Student: The target is a carboxypeptidase regulatory-like domain-containing protein from Chitinophagales, and the site is a patch of strands and neighbouring loops. Here is the target: MKRNLIPFALIVFLFSSMSACENGPGEGGTSTIKGKIFIQNYNGSGNLVSEYYAPEERVYIIYGDADFYGNDTRTSYDGTYEFQYLRKGSYTVFAYSDCDTCASGTEAIKAMTEITDNHSTVELPDIILKR

The starting binder is a nanobody, numbered sequentially rather than by an antibody scheme: EVQLVESGGGLVQAGESLRLSCAASGSISKWHIMGWYRQPPGKQREGVAAILSDGDTFYAESVKGRFAISKANAKNTVYLQMNSLRPEDTAVYYCKVDTRDDYYWGQGTQVTVSS

The predicted pose of the binder on its target:
């Protein structure tokens, strides 16, 4: 009996109500966040020696206030990254600069944005990483 | 090359605690994320806890308040303190380290929680 809810109406209805949490940020939508990773390389004297849009850089995304980070990807040949199939909501995209003073050797460079429309593409400003 | 080895798993009763350790062989410089994942019987691997290089921590909702991730910087070791264990926490637990170039996975350690 497809969609006969009378015997399971409360249970199915409660599960459907609990599934309403899929209306927040995350995968399962129709929108895209994209941007580019730009690398600036410095020598030991602090002088800029090269800069470029970097392929194969790892980029991470957090879905809103999610308890766990959502996904990661790598930039393409021209430095572009994309996170596709996103729902409306808030997002944080980040990638890592070198950090000589950090115990990990790196620091996160974060860009925050919001998707307000379905079927949209949000292009973030370049994320600039020091190397 | 980095090799990760988990330890501290075992069989425990519901409500008890375990502490998992993940020891890295070799030096891990310029890491991004260290974390713990688990694969329950017959299910896909899922995230449990993570610590970012800036110190921020993340926890799956099902473990929040019961589990704590930490890192001993001098020892290249990541820990997962698991308190108030439940039968649904039964899984193989894997540690993972994300760096610029690679992901490194451990071989896994079994945790079994009986009711």
């Amino acid at each position: 009996m497809k969609r006969n809810l009378i015997p399971f109406a409360l249970i199915v209805f409660l599960f459907s109500s609990m599934s309403a949490c899929e209306n927040g940020p995350g995968e399962g939508g129709t929108s895209t966040i994209k941007g580019k990773i730009f690398i600036q390389n410095y020598n030991g004297s602090g002088n800029l020696v090269s800069e470029y849009y970097a392929p194969e850089e790892r980029v991470y995304i957090i879905y809103g206030d999610a308890d766990f980070y959502g996904n990661d990807t790598r930039t393409s040949y021209d430095g572009t990254y994309e996170f596709q199939y996103l729902r409306k909501g808030s997002y944080t995209v980040f990638a890592y600069s070198d950090c000589d003073t950090c115990a990990s050797g790196t620091e996160a460079i974060k860009a925050m944005t919001e998707i307000t429309d379905n079927h949209s593409t949000v292009e973030l400003p370049d994320i600039i990483l020091k190397r | 090359e980095v090799q990760l080895v988990e330890s501290g798993g075992g069989l425990v009763q519901a409500g008890e605690s375990l502490r998992l350790s993940c020891a890295a062989s070799g030096s891990i410089s310029k890491w991004h994320i260290m974390g713990w994942y688990r694969q329950p019987p017959g299910k896909q691997r899922e995230g449990v806890a993570a610590i970012l290089s800036d110190g921020d921590t993340f926890y799956a909702e099902s473990v929040k308040g019961r589990f704590a991730i930490s890192k001993a910087n001098a020892k290249n070791t990541v820990y997962l303190q698991m308190n108030s264990l439940r039968p649904e926490d039964t899984a193989v637990y894997y540690c993972k380290v994300d760096t610029r170039d690679d992901y490194y996975w451990g071989q896994g350690t079994q945790v079994t929680v009986s009711s």

How do they meet?

Tutor: All structures and binding changes here are computed predictions, not measurements. The binder's CDR1 loop lies against target Y60, Y96 and the stretch from S104 to T106. CDR2 and nearby framework residues cover target F68, while CDR3 reaches target R58, D72 and R74. Each mutant is compared with the parent, the best design so far.

Student: What does I33→L do in CDR1?

Tutor: It is predicted to weaken binding greatly. Binder I33 rests against target Y60 and Y69, whereas the mutant cannot be placed reliably. Leucine is equally large but branches farther from the backbone, so shape probably matters beside these rings.

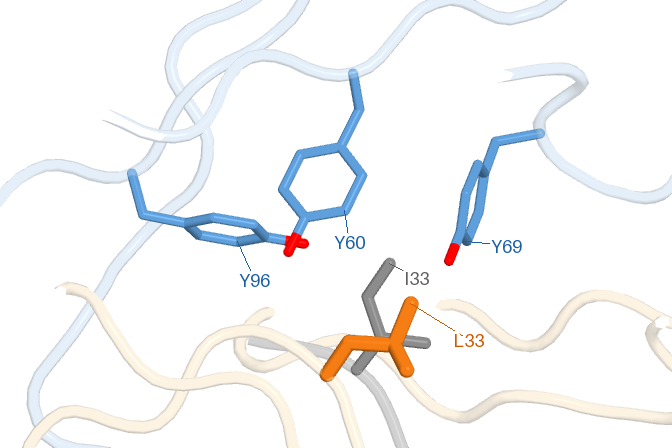
I33→L near target Y60, Y69 and Y96, with the old side chain gray, the new one orange and target residues blue. Each close-up shows one of several predicted models, with close polar atoms joined by dashes; the text counts only contacts that most of the models share.

Student: And S53→N in CDR2?

Tutor: It ranks far lower. Binder S53 hydrogen-bonds to target T106. Asparagine may be too bulky here, though there is no dependable pose to confirm that.

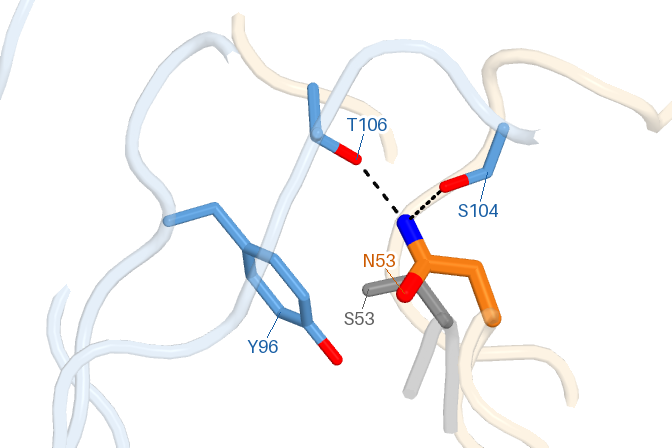
S53→N beside target Y96, S104 and T106.

Student: How does Y103→F fare in CDR3?

Tutor: It underperforms in silico. Binder Y103 lies against target R58 and hydrogen-bonds to target D72. Phenylalanine keeps the ring without the hydroxyl, but the mutant's placement is too uncertain to blame one contact.

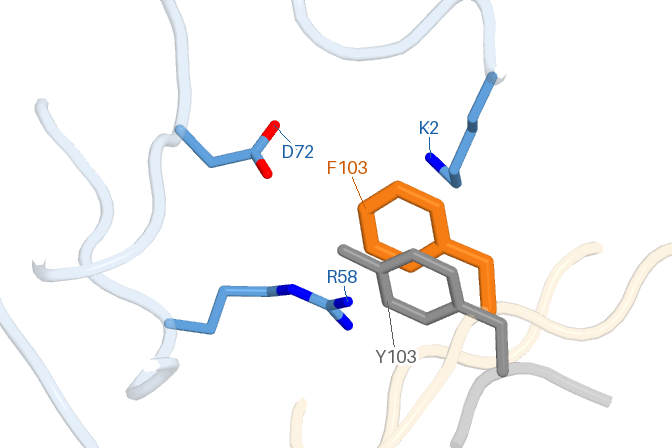
Y103→F with target K2, R58 and D72.

Student: What about R100→G in the same loop?

Tutor: It ranks about level, so the parent stays. Binder R100 bonds through its backbone to target R74 but sits near the similarly charged target R131. Glycine removes that charge and only grazes target R58 and Y60. Binder D98 gains a salt bridge to target R58 while binder K30 loses one to target D98, so gains and losses may cancel.

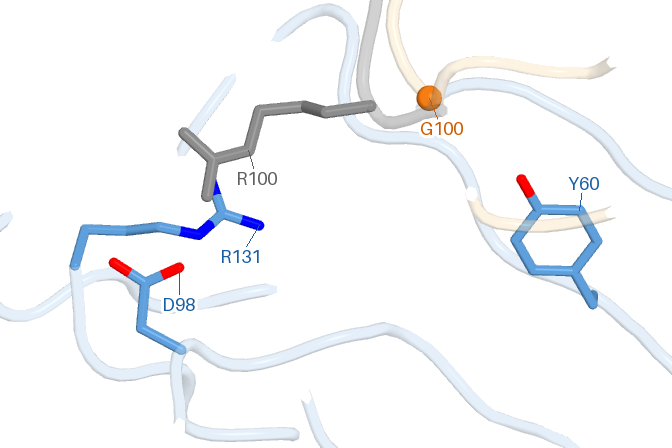
R100→G with target Y60, D98 and R131.

Student: What happens with W31→Q in CDR1?

Tutor: This replacement is predicted to diminish binding. Binder W31 presses against target S104 and makes backbone hydrogen bonds to it and to target T106. Glutamine retains only the T106 bond, suggesting that the large ring helps seat CDR1.

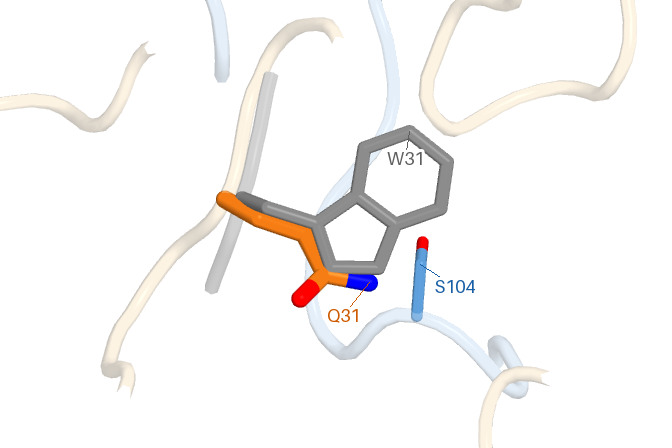
W31→Q beside target S104.

Student: And Y103→G?

Tutor: It ranks much lower. Glycine removes the side chain that meets target R58 and D72, and no trustworthy pose emerges. Lost packing and a more flexible backbone are both plausible causes.

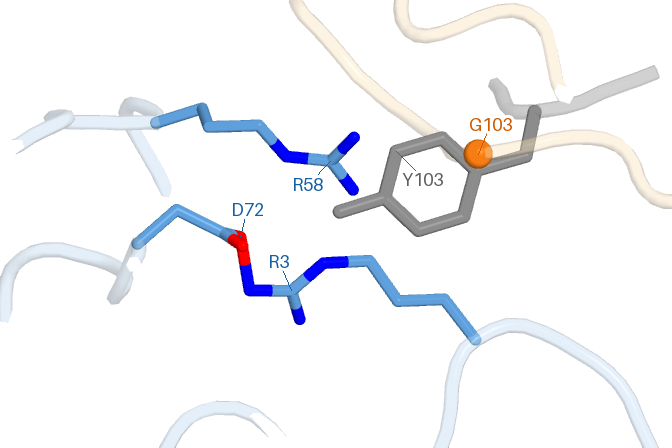
Y103→G with target R3, R58 and D72.

Student: What does F58→M do in CDR2?

Tutor: It is predicted to boost binding, and this mutant becomes the parent. Binder F58 touches target I62, D67 and F68; methionine keeps those and adds target Y69. A flexible hydrophobic chain may follow this surface better than a rigid ring. Contacts also change elsewhere: binder S53 trades its bond to target T106 for packing against target Y96, and binder D98 gains a hydrogen bond to target Y60.

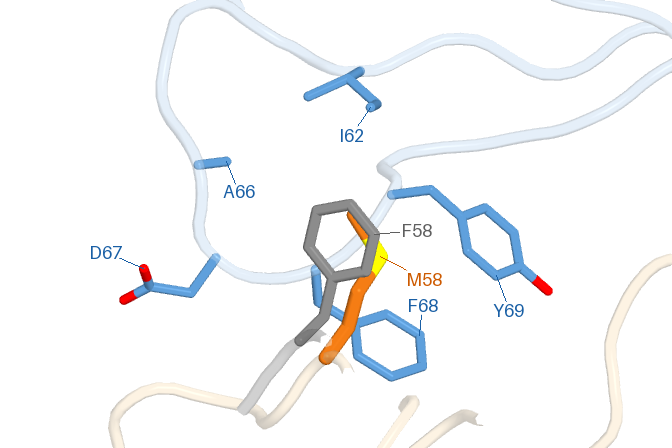
F58→M among target I62, A66, D67, F68 and Y69.

Student: How does W31→T fare on that parent?

Tutor: It underperforms badly in silico. Unlike tryptophan, which engages target S104 and T106, threonine finds no consistent contact. The binder shifts, and its K30 loses contacts with target D98 and S104. As with glutamine, a smaller side chain seems less able to support the loop.

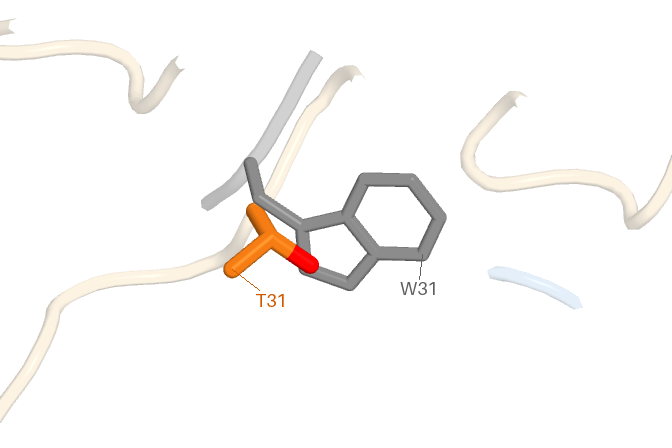
W31→T, with the old binder laid onto the new pose and no target residue close enough to draw.

Student: What about D98→E in the binder's CDR3?

Tutor: It is predicted to weaken binding sharply. Aspartate hydrogen-bonds to target Y60, whereas glutamate bonds to target Y69, and both sit near the acidic target D72. Binder R100 also loses the salt bridge it makes in this parent with the target's own D98. Since the charge is unchanged, the extra length probably disrupts the network.

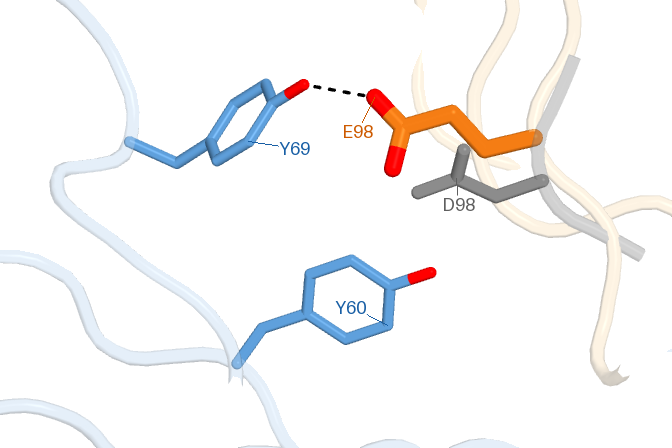
Binder D98→E with target Y60 and Y69.

Student: And Y59→R in CDR2?

Tutor: Predicted binding is essentially unchanged, so tyrosine stays. In this parent it only brushes target D67 and F68. Arginine hydrogen-bonds to target D67, but backbone to backbone, so its charge apparently adds little.

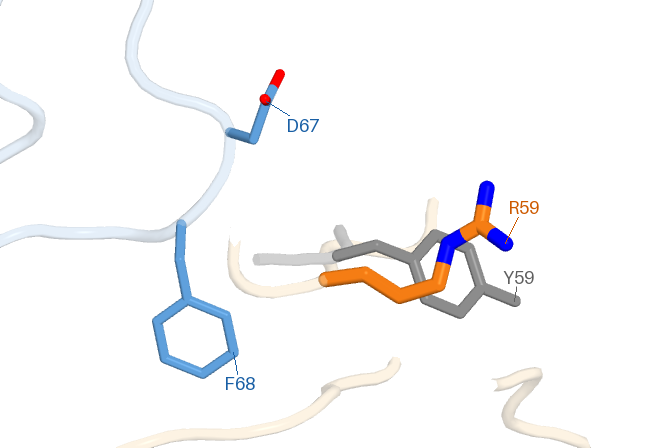
Y59→R beside target D67 and F68.

Student: What comes of L52→T, also in CDR2?

Tutor: It ranks far lower. Threonine sits against target Y96, which leucine hardly reaches, but binder K30 and W31 both lose their backbone bonds to target S104. The local gain may come at the expense of CDR1's seating.

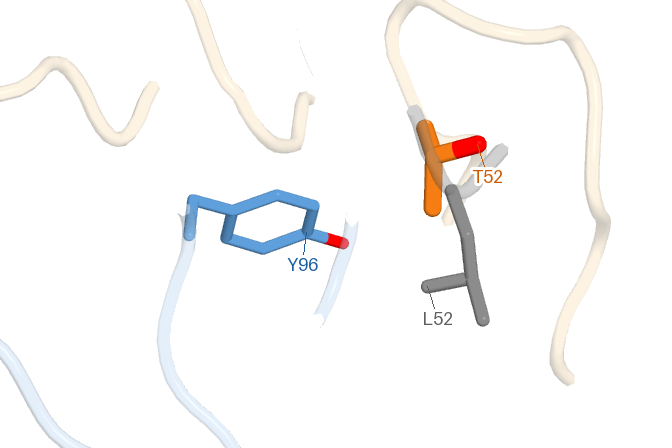
L52→T beside target Y96.

Student: How about H32→Y in CDR1?

Tutor: It outperforms the parent in silico and is carried forward with M58. Tyrosine keeps histidine's packing against target Y96 and T106 and adds a backbone hydrogen bond to that Y96. Binder K30 gains contact with target T106 but loses its backbone bond to target S104. The larger ring may suit this aromatic patch, though these mixed changes explain the gain only partly.

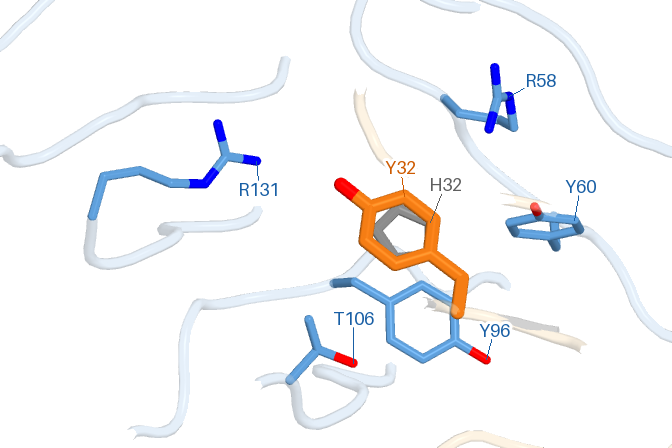
H32→Y among target R58, Y60, Y96, T106 and R131.

Student: What does S53→D do?

Tutor: It is predicted to diminish binding greatly. Serine touches target Y96 and bonds through its backbone to target S104. Aspartate keeps both and adds hydrogen bonds to target Y96 and A108, while binder M58 swaps target I62 for D67. The contacts alone don't explain the drop. Since asparagine also fares poorly, this position probably favors a small side chain.

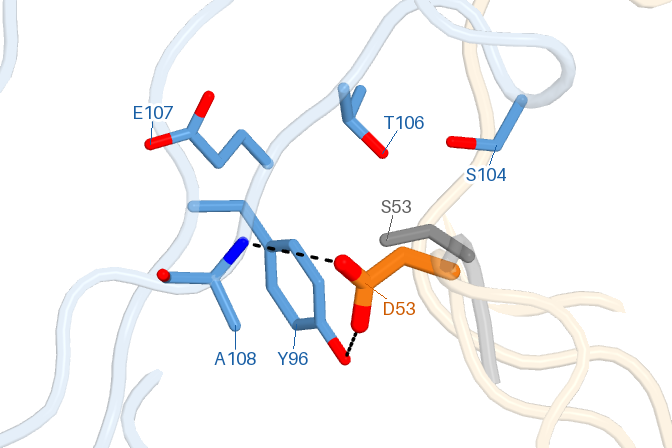
S53→D with target Y96, S104, T106, E107 and A108.

Student: And R100→K?

Tutor: This mutant ranks lower. Lysine remains against the positive target R131 but lacks arginine's salt bridge to target D98, and binder W31 loses its backbone bond to target S104. Lysine may keep the repulsion without the compensation, whereas glycine, tolerated in the starting design, has neither.

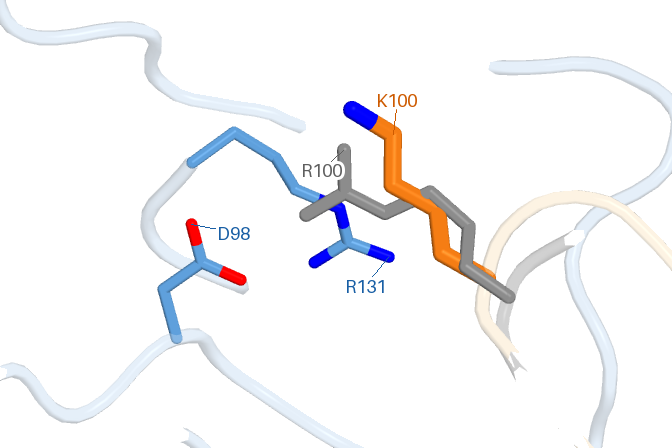
R100→K with target D98 and R131.

Student: What happens with Y103→I?

Tutor: It is predicted to strengthen binding and becomes the parent. Isoleucine gives up tyrosine's hydrogen bonds to target R58 and D72 but still leans on that arginine. Binder Y32 now touches it too, though losing its backbone bond to target Y96. Binder K30 gains a salt bridge to target D100 and regains its bond to target S104. Given the phenylalanine and glycine results, albeit on an earlier parent, suitably shaped packing seems more important here than hydrogen bonding.

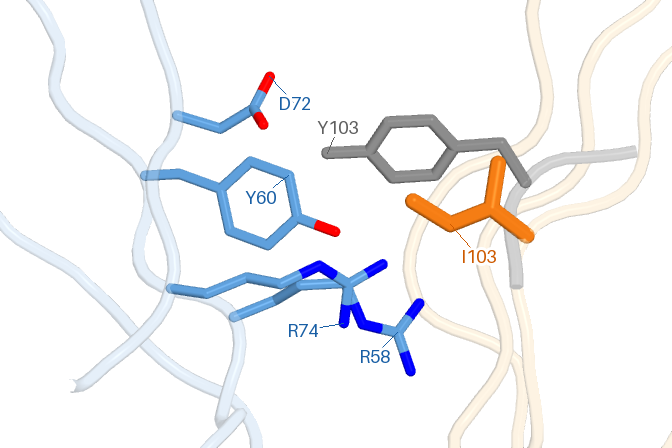
Y103→I with target R58, Y60, D72 and R74.

Student: Which design is best overall?

Tutor: F58→M/H32→Y/Y103→I, which ranks far higher than the start and has a confidently predicted interface: EVQLVESGGGLVQAGESLRLSCAASGSISKWYIMGWYRQPPGKQREGVAAILSDGDTMYAESVKGRFAISKANAKNTVYLQMNSLRPEDTAVYYCKVDTRDDIYWGQGTQVTVSS

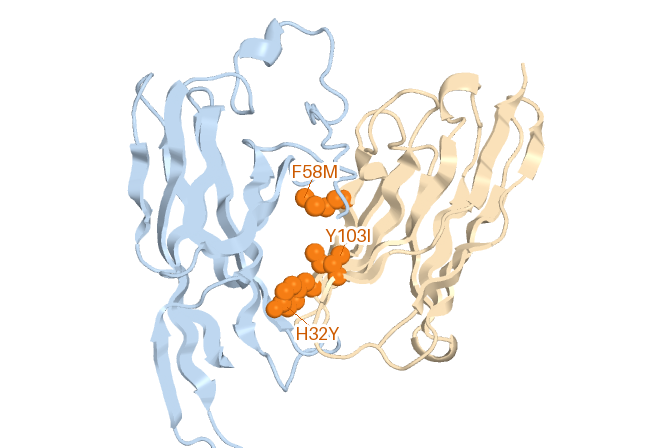
The final complex, with the target pale blue, the binder pale orange and the side chains that differ from the start as orange spheres.

Student: So what does this target want from a binder?

Tutor: The predictions favor closely fitted hydrophobic and aromatic side chains. In CDR1, that means a large W31 against target S104, with Y32 and the beta-branched I33 over target Y60 and Y96. A flexible binder M58 suits target I62, F68 and Y69, and binder I103 suits target R58. Binder Y37 and A50 also cover target F68, though neither is varied here.

Among the binder's polar residues, the predictions favor a small S53, a short D98 reaching target Y60, and arginine over lysine at 100. They disfavor shrinking 31, enlarging 53, lengthening 98, leucine at 33, threonine at 52, and glycine or phenylalanine at 103. Even a conservative replacement can be costly, and extra local contacts need not improve predicted binding.